The target was a helix-turn-helix domain-containing protein from Providencia. Its binding site was a largely helical surface rich in phenylalanines and tyrosines, bordered by loops and charged side chains.

Target sequence: MDSAEENKFVNISYPISEFAYEIGREIYRLRKAKGITGKELAKMLKVSQQQITRYERGVCYMNFDTFLLSLFYLDENFDGFFFKVWGNLSKKNTTKYRKYGSVFNSLKIINEFSEHFSESFCKSK

Starting minibinder: SEAEIYATMFDIYYAVQALFDVLDLGEGEDAQRELARLERELDSLFPKLDRLLAERHREQAAQQ

Computed backbone of the complex, before any changes:
Amino acid sequence: MDSAEENKFVNISYPISEFAYEIGREIYRLRKAKGITGKELAKMLKVSQQQITRYERGVCYMNFDTFLLSLFYLDENFDGFFFKVWGNLSKKNTTKYRKYGSVFNSLKIINEFSEHFSESFCKSK
Amino acid sequence: SEAEIYATMFDIYYAVQALFDVLDLGEGEDAQRELARLERELDSLFPKLDRLLAERHREQAAQQ
Repeated sequence: MDSAEENKFVNISYPISEFAYEIGREIYRLRKAKGITGKELAKMLKVSQQQITRYERGVCYMNFDTFLLSLFYLDENFDGFFFKVWGNLSKKNTTKYRKYGSVFNSLKIINEFSEHFSESFCKSK
Repeated sequence: SEAEIYATMFDIYYAVQALFDVLDLGEGEDAQRELARLERELDSLFPKLDRLLAERHREQAAQQ
């Protein structure tokens, strides 16, 4: 099998999960709001433009380092990003995700400390 | 240390992904056991991170 044809059949695949989908949508939304093209984001993250498309469609997750860099370039912090993601999940399938709201509430604890961490890791440009 | 903080955030990041993947894709008794395991893992990881961050703050303030 050769994916040189731009992975057309892979791009037809469903996202890994509703969570992966909403993560990708939020990345896309943030990128567009800042006027950053997929090609530009790919260069910033040192991945292919095709890989950006896959992230934004929720076909795969970013590894942790790439995710942290994406938040840096998109000017977003760890908990703020996931709070938006959870909000979108809750609107779509409130019964399924509502019982796990405590997980996302715990991410707020990270926010109280992650501002410092994100500043040292991501803003040390 | 920063390495421990990073590793704990790494573990949280992937545990949350696994939780929601199982929630979305898993079915039956195996899925429920895995959800419970992941919930317990996260319940352990968040307090660990909070402790590590507090320790780092104290170390930086104290300056050895």

The binder's first helix supplied most of the interface, with support from the second. All structures and effects on binding here are a model's predictions, presumably reasonable but never measured. Every replacement was in the binder, and each variant was built on the running best and compared with it.

## Variant 1

Tyr6→Met + Leu19→Ile + Phe20→Val altered the first helix, where Tyr6 touched target Phe64 and Asp65, Leu19 met target Tyr100, and Phe20 sat among target Phe19, Tyr97, Tyr100 and Phe104. The combination was predicted to be severely damaging. No reliable pose emerged; perhaps the β-branched replacements suited the helix and its aromatic partners poorly.

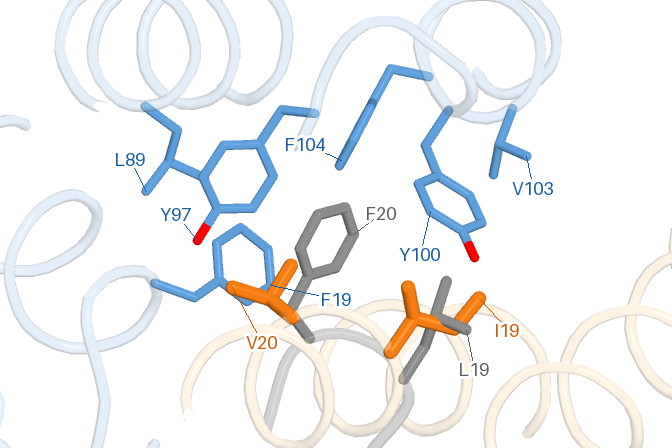
Phe20→Val and Leu19→Ile (old side chains gray, new orange) near target Phe19, Tyr97 and Tyr100 (blue). Each close-up shows one of several predicted models, with close polar atoms joined by dashes; only those that persist from model to model count as bonds in the text.

## Variant 2

In Gln17→Phe + Phe46→Leu, the glutamine had rested on target Tyr61 and the phenylalanine on target Ser106 and Leu107. Predicted affinity was lower. Phe17 added target Phe19, Ile23 and Phe82, while Leu46 lost target Leu107. The new ring may have been too bulky despite its extra contacts.

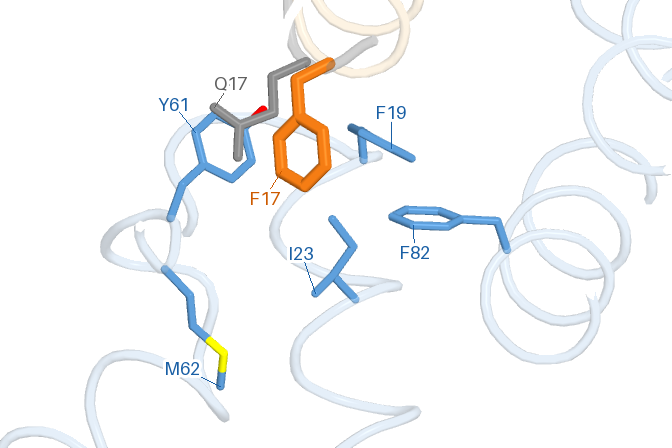
Gln17→Phe with target Phe19, Ile23, Tyr61 and Phe82.

## Variant 3

Gln17→Leu + Leu23→Gln replaced one residue touching target Tyr61 and another lying against target Lys96, Tyr97 and Tyr100. The pair was computed to be highly unfavorable. The binder could not be placed with confidence, leaving no contacts to explain why.

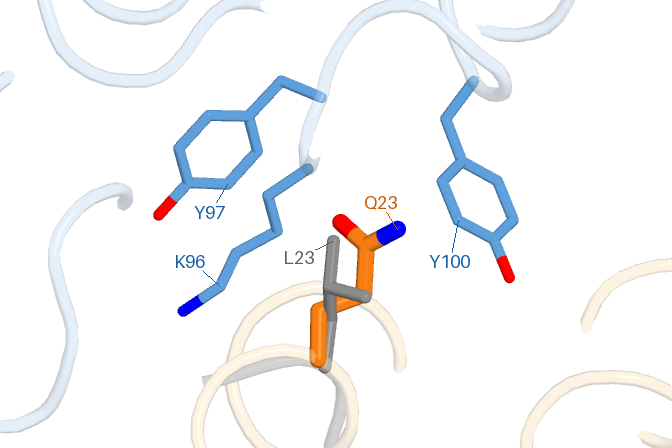
Leu23→Gln, overlaid on the earlier pose, beside target Lys96, Tyr97 and Tyr100.

## Variant 4

Tyr6→Arg + Tyr13→Phe exchanged tyrosines that flanked target Phe64 and hydrogen-bonded, respectively, to target Asp65 and the Met62 backbone. This was predicted to destabilize the complex greatly. Arg6 formed a salt bridge with target Asp65 but left Phe64, and Phe13 lacked the hydroxyl for the backbone bond. Either loss could have mattered.

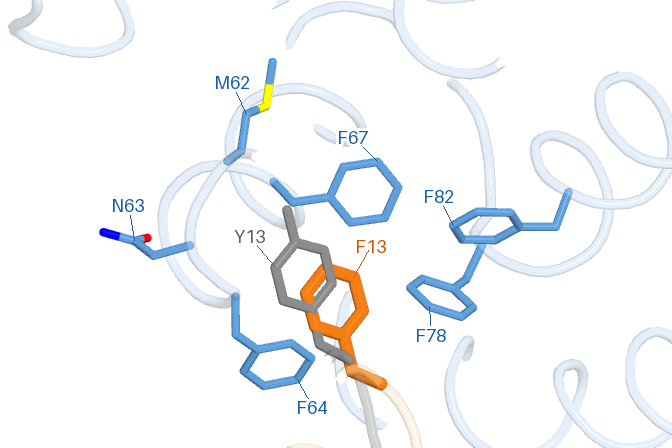
Tyr13→Phe among target Met62, Phe64, Phe67 and Phe78.

## Variant 5

Phe20→His + Asp50→Glu changed the ring within the target's aromatic cluster and an aspartate grazing target Ile109. Predicted affinity was much lower. The binder shifted, and His20 kept target Phe19 and Tyr97 but lost Tyr100 and Phe104. Histidine was probably too polar for these surroundings.

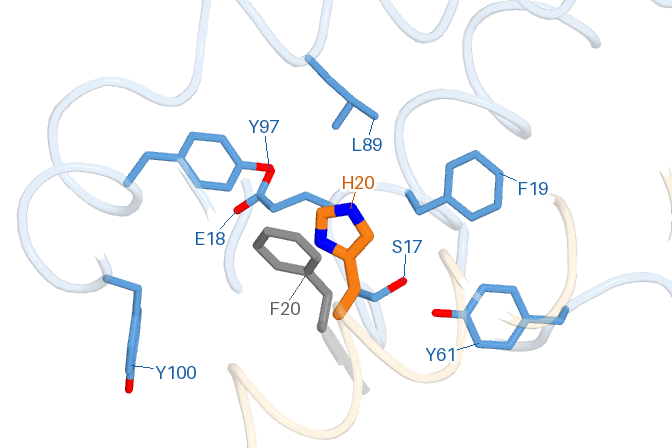
Phe20→His near target Phe19, Tyr97 and Tyr100.

## Variant 6

Phe10→Leu + Phe20→Met removed one ring from beside target Phe64 and another from the aromatic cluster. The pair was predicted to be advantageous and became the running best. Leu10 still touched target Phe64, and Met20 reached target Phe19, Tyr97 and Phe104. With no partners gained, flexible nonpolar chains may simply have fitted more comfortably.

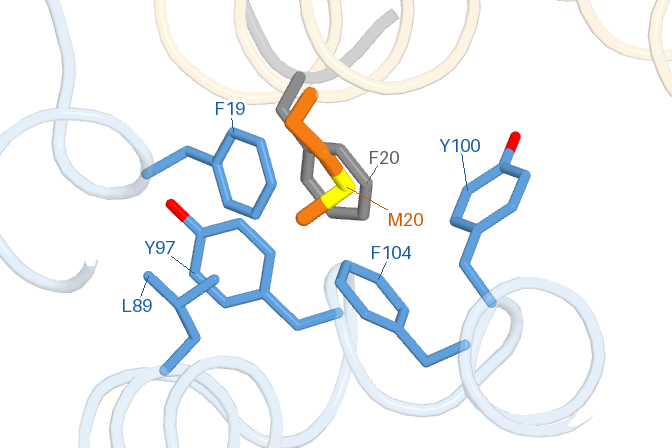
Phe20→Met among target Phe19, Tyr97, Tyr100 and Phe104.

## Variant 7

Tyr13→Leu + Arg56→Trp replaced the tyrosine bonded to target Met62 and a second-helix arginine resting on target Phe113. The result was computed to be unfavorable. Trp56 added target Glu112 and His116, but Leu13 lost the backbone bond and target Phe67, which plausibly outweighed that gain.

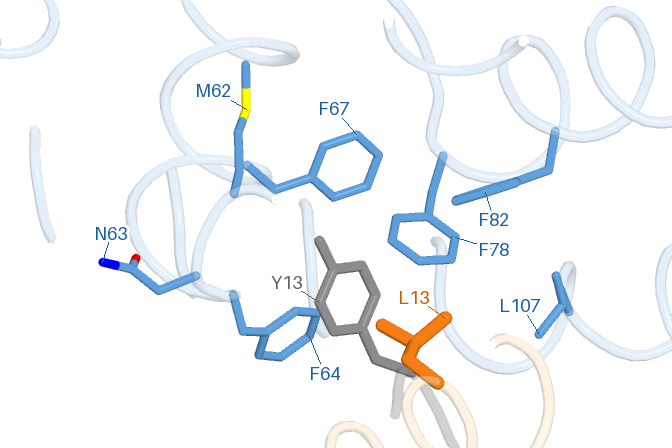
Tyr13→Leu with target Met62, Phe64, Phe67 and Phe78.

## Variant 8

Before Tyr6→Phe + Ile12→Leu + Tyr14→Phe, the tyrosines hydrogen-bonded to target Asp65 and the Phe64 backbone, respectively, and Ile12 touched target Ile110. The set was predicted to be damaging. Phe6 gained target Phe121 but lost its hydrogen bond, while Leu12 and Phe14 made no lasting contact, suggesting that hydroxyls or branching mattered here.

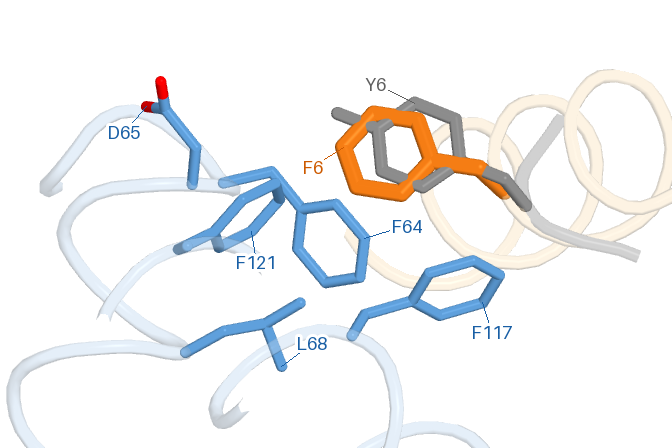
Tyr6→Phe beside target Phe64, Asp65, Phe117 and Phe121.

## Variant 9

Tyr14→Val + Leu23→Glu + Asp24→Val involved the tyrosine bonded to target Phe64, the leucine against target Lys96, Tyr97 and Tyr100, and an aspartate making polar bonds to target Glu18, Lys96 and Tyr97. Predicted affinity was far lower. Both valines disengaged, Glu23 touched only target Lys96, and the binder moved, probably for want of those polar anchors.

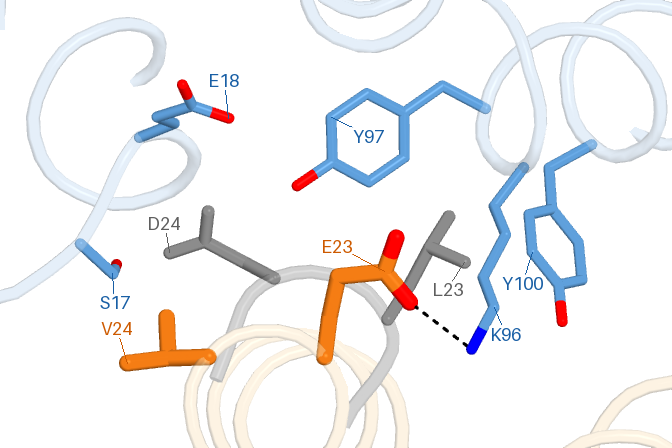
Leu23→Glu and Asp24→Val near target Glu18, Lys96 and Tyr97.

## Variant 10

Met9→Asp + Leu10→Ile changed two neighbors of target Phe64; the methionine also reached target Ile110, Phe113, Ser114 and Phe117. The pair was predicted to be tolerated, without displacing the running best. Ile10 kept its partner, while Asp9 lost target Ser114 and Phe117. The contacts did not explain why a charge cost so little here.

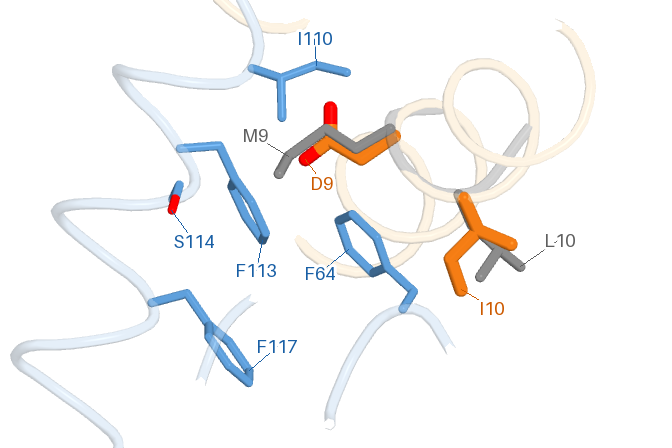
Met9→Asp and Leu10→Ile with target Phe64, Ile110 and Phe113.

## Variant 11

In Gln17→Leu + Phe46→Leu, the glutamine had touched target Tyr61, and the ring had spanned target Val103, Ser106, Leu107 and Ile109. Predicted affinity was essentially unchanged, and neither replacement was kept. Leu17 added target Phe19, whereas Leu46 retained only target Ser106, so a gain and a loss may have cancelled.

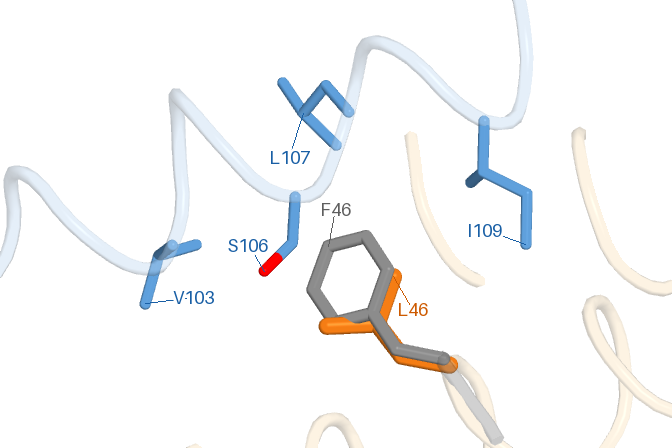
Phe46→Leu beside target Val103, Ser106, Leu107 and Ile109.

## Variant 12

Ile5→Tyr + Leu10→Tyr + Leu42→Glu replaced aliphatic residues that met target Phe113, Phe64 and, marginally, Val103, respectively. This was predicted to destabilize the complex severely. No dependable pose remained; crowding by the tyrosines or disturbed packing between the binder's helices could have been responsible.

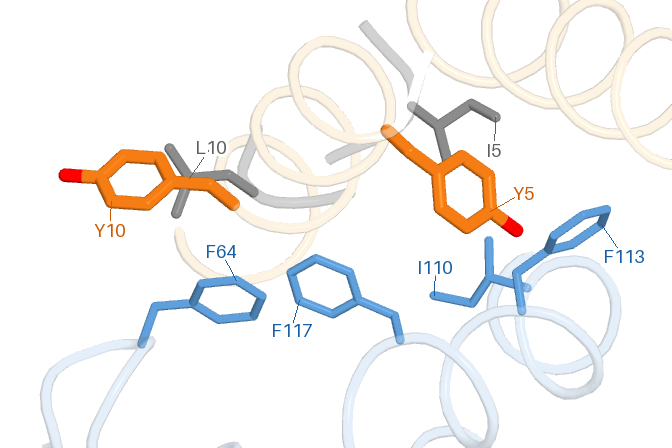
Ile5→Tyr and Leu10→Tyr near target Phe64, Phe113 and Phe117.

## Variant 13

Tyr6→Arg + Leu42→Lys changed the tyrosine contacting target Phe64, Asp65 and Phe117 and the leucine brushing target Val103. The outcome was computed to be strongly unfavorable. Arg6 paired with target Asp65 and kept Phe64 but lost Phe117, while Lys42 lay against target Val103. As in variant 4, a salt bridge seemed a poor substitute for the ring, although arginine was never tested alone.

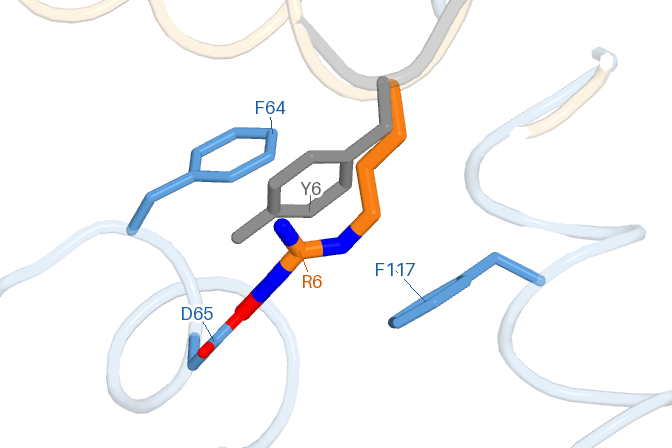
Tyr6→Arg with target Phe64, Asp65 and Phe117.

## Variant 14

Leu23→Glu + Glu39→Phe + Leu42→Val replaced a leucine lying on target Lys96, Tyr97 and Tyr100, a glutamate hydrogen-bonded to that Tyr100, and a leucine near target Val103. Predicted affinity was lower. Glu23 formed a salt bridge with target Lys96, Phe39 met target Tyr100 and Val103, and Val42 made no stable contact. The binder shifted away from target His116, possibly because its second helix packed differently.

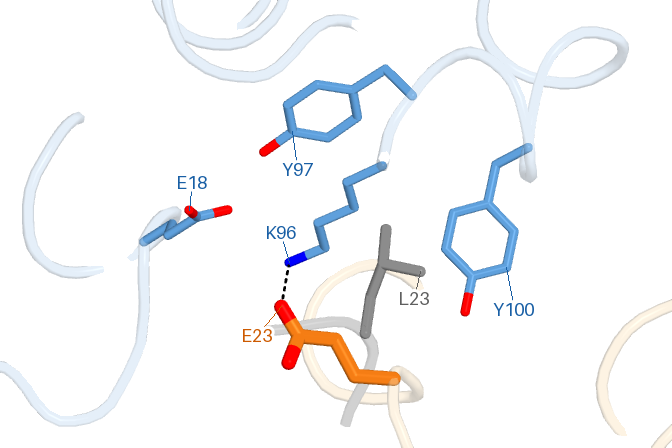
Leu23→Glu near target Lys96, Tyr97 and Tyr100.

## Variant 15

Glu2→Leu + Tyr13→Lys + Tyr14→His altered residues hydrogen-bonded to target His116 and the backbones of target Met62 and Phe64, respectively. The set was predicted to be very damaging. No trustworthy pose resulted, though a lysine among the target's phenylalanines was a plausible cause.

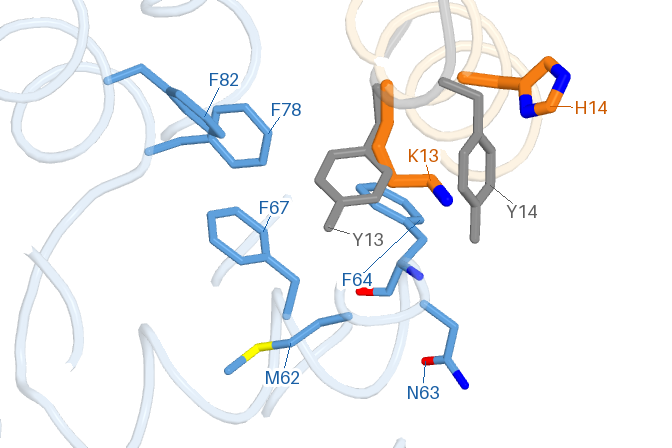
Tyr13→Lys and Tyr14→His, overlaid on the earlier pose, near target Met62, Phe64 and Phe67.

## Variant 16

Gln17→Leu + Arg56→Tyr changed the residues resting on target Tyr61 and Phe113. The pair was predicted to stabilize the complex and was carried forward. Leu17 again added target Phe19, and Tyr56 stayed on target Phe113. Better nonpolar packing at either position could explain the gain, and unlike in variant 11, binder Phe46 remained.

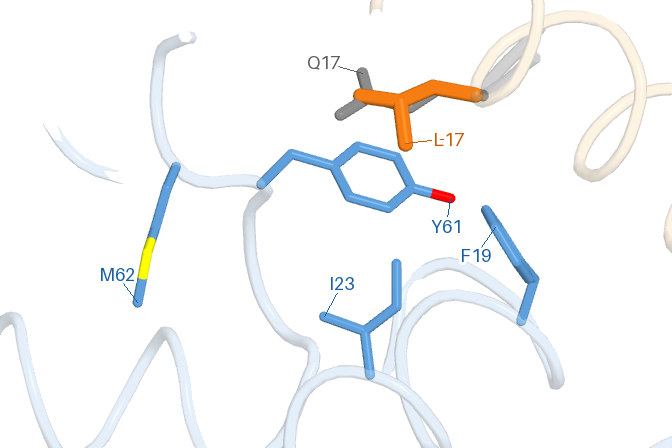
Gln17→Leu beside target Phe19, Ile23 and Tyr61.

## Variant 17

In Leu23→Glu + Leu35→Ile + Leu53→Ile, Leu23 had contacted target Lys96, Tyr97 and Tyr100, Leu35 had skimmed that Tyr100, and Leu53 had met target Ile109 and Phe113. The combination was computed to be favorable and became the running best. The isoleucines kept the same partners. So did Glu23, which added a salt bridge to target Lys99 and a hydrogen bond to target Tyr100, a bond binder Glu39 lost. Glutamate may have needed the unshifted pose that variants 9 and 14 lacked.

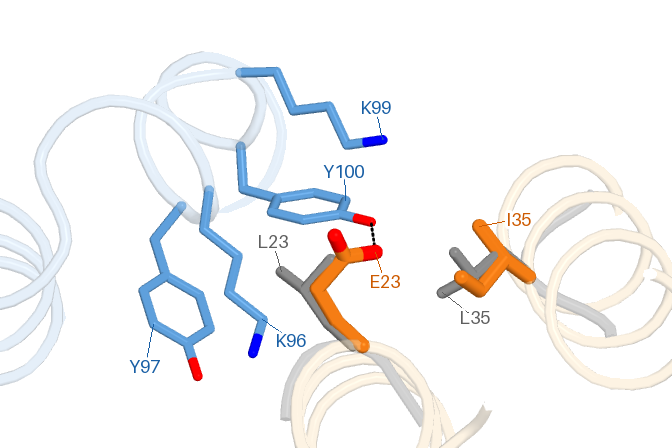
Leu23→Glu and Leu35→Ile with target Lys96, Lys99 and Tyr100.

## Variant 18

Glu2→Leu + Asp21→Pro replaced a glutamate hydrogen-bonded to target His116 and an aspartate bonded to target Ser17 and Tyr61. Predicted affinity was lower. Leu2 gained target Phe113 and Pro21 touched target Ser17 and Phe19, but those hydrogen bonds disappeared. Proline may also have strained the helix.

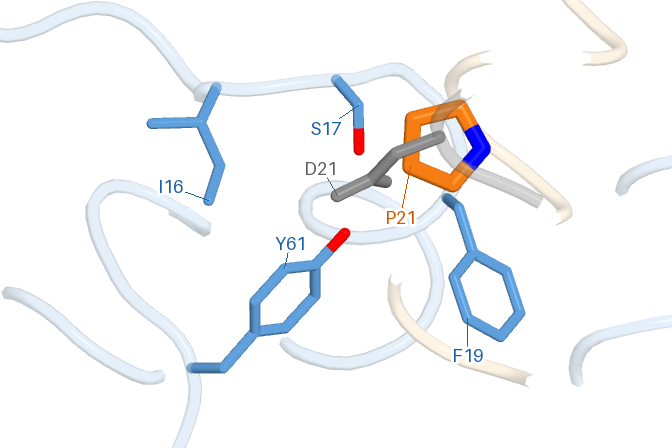
Asp21→Pro near target Ser17, Phe19 and Tyr61.

## The overall best

Variant 17 ranked highest, with predicted affinity far above that of the start. It carried Phe10→Leu + Gln17→Leu + Phe20→Met + Leu23→Glu + Leu35→Ile + Leu53→Ile + Arg56→Tyr.

Final sequence: SEAEIYATMLDIYYAVLALMDVEDLGEGEDAQREIARLERELDSLFPKLDRLIAEYHREQAAQQ

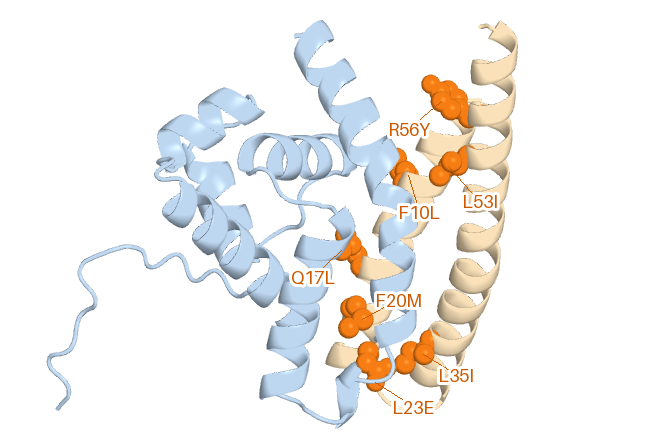
The final complex, with the target pale blue, the binder pale orange and side chains differing from the start as orange spheres.

## What the target wants

Because replacements always came in groups, individual preferences remain inferences. The predictions favored a nonpolar first-helix face, with binder Leu10 on target Phe64 and medium-sized Leu17 and Met20 around target Phe19. They also favored tyrosines at binder positions 6, 13 and 14, combining ring packing with hydrogen bonds. On the second helix, Phe46, Ile53 and Tyr56 covered the target from Ser106 to Phe113.

At the polar edge, the favored binder residues were acidic: Asp21 faced target Ser17 and Tyr61, Asp24 faced target Lys96 and Tyr97, and Glu23 reached target Lys99 when the pose held. The predictions argued against combinations that replaced those tyrosines or aspartates, put valine or histidine at binder position 20, or introduced a charge at binder position 42.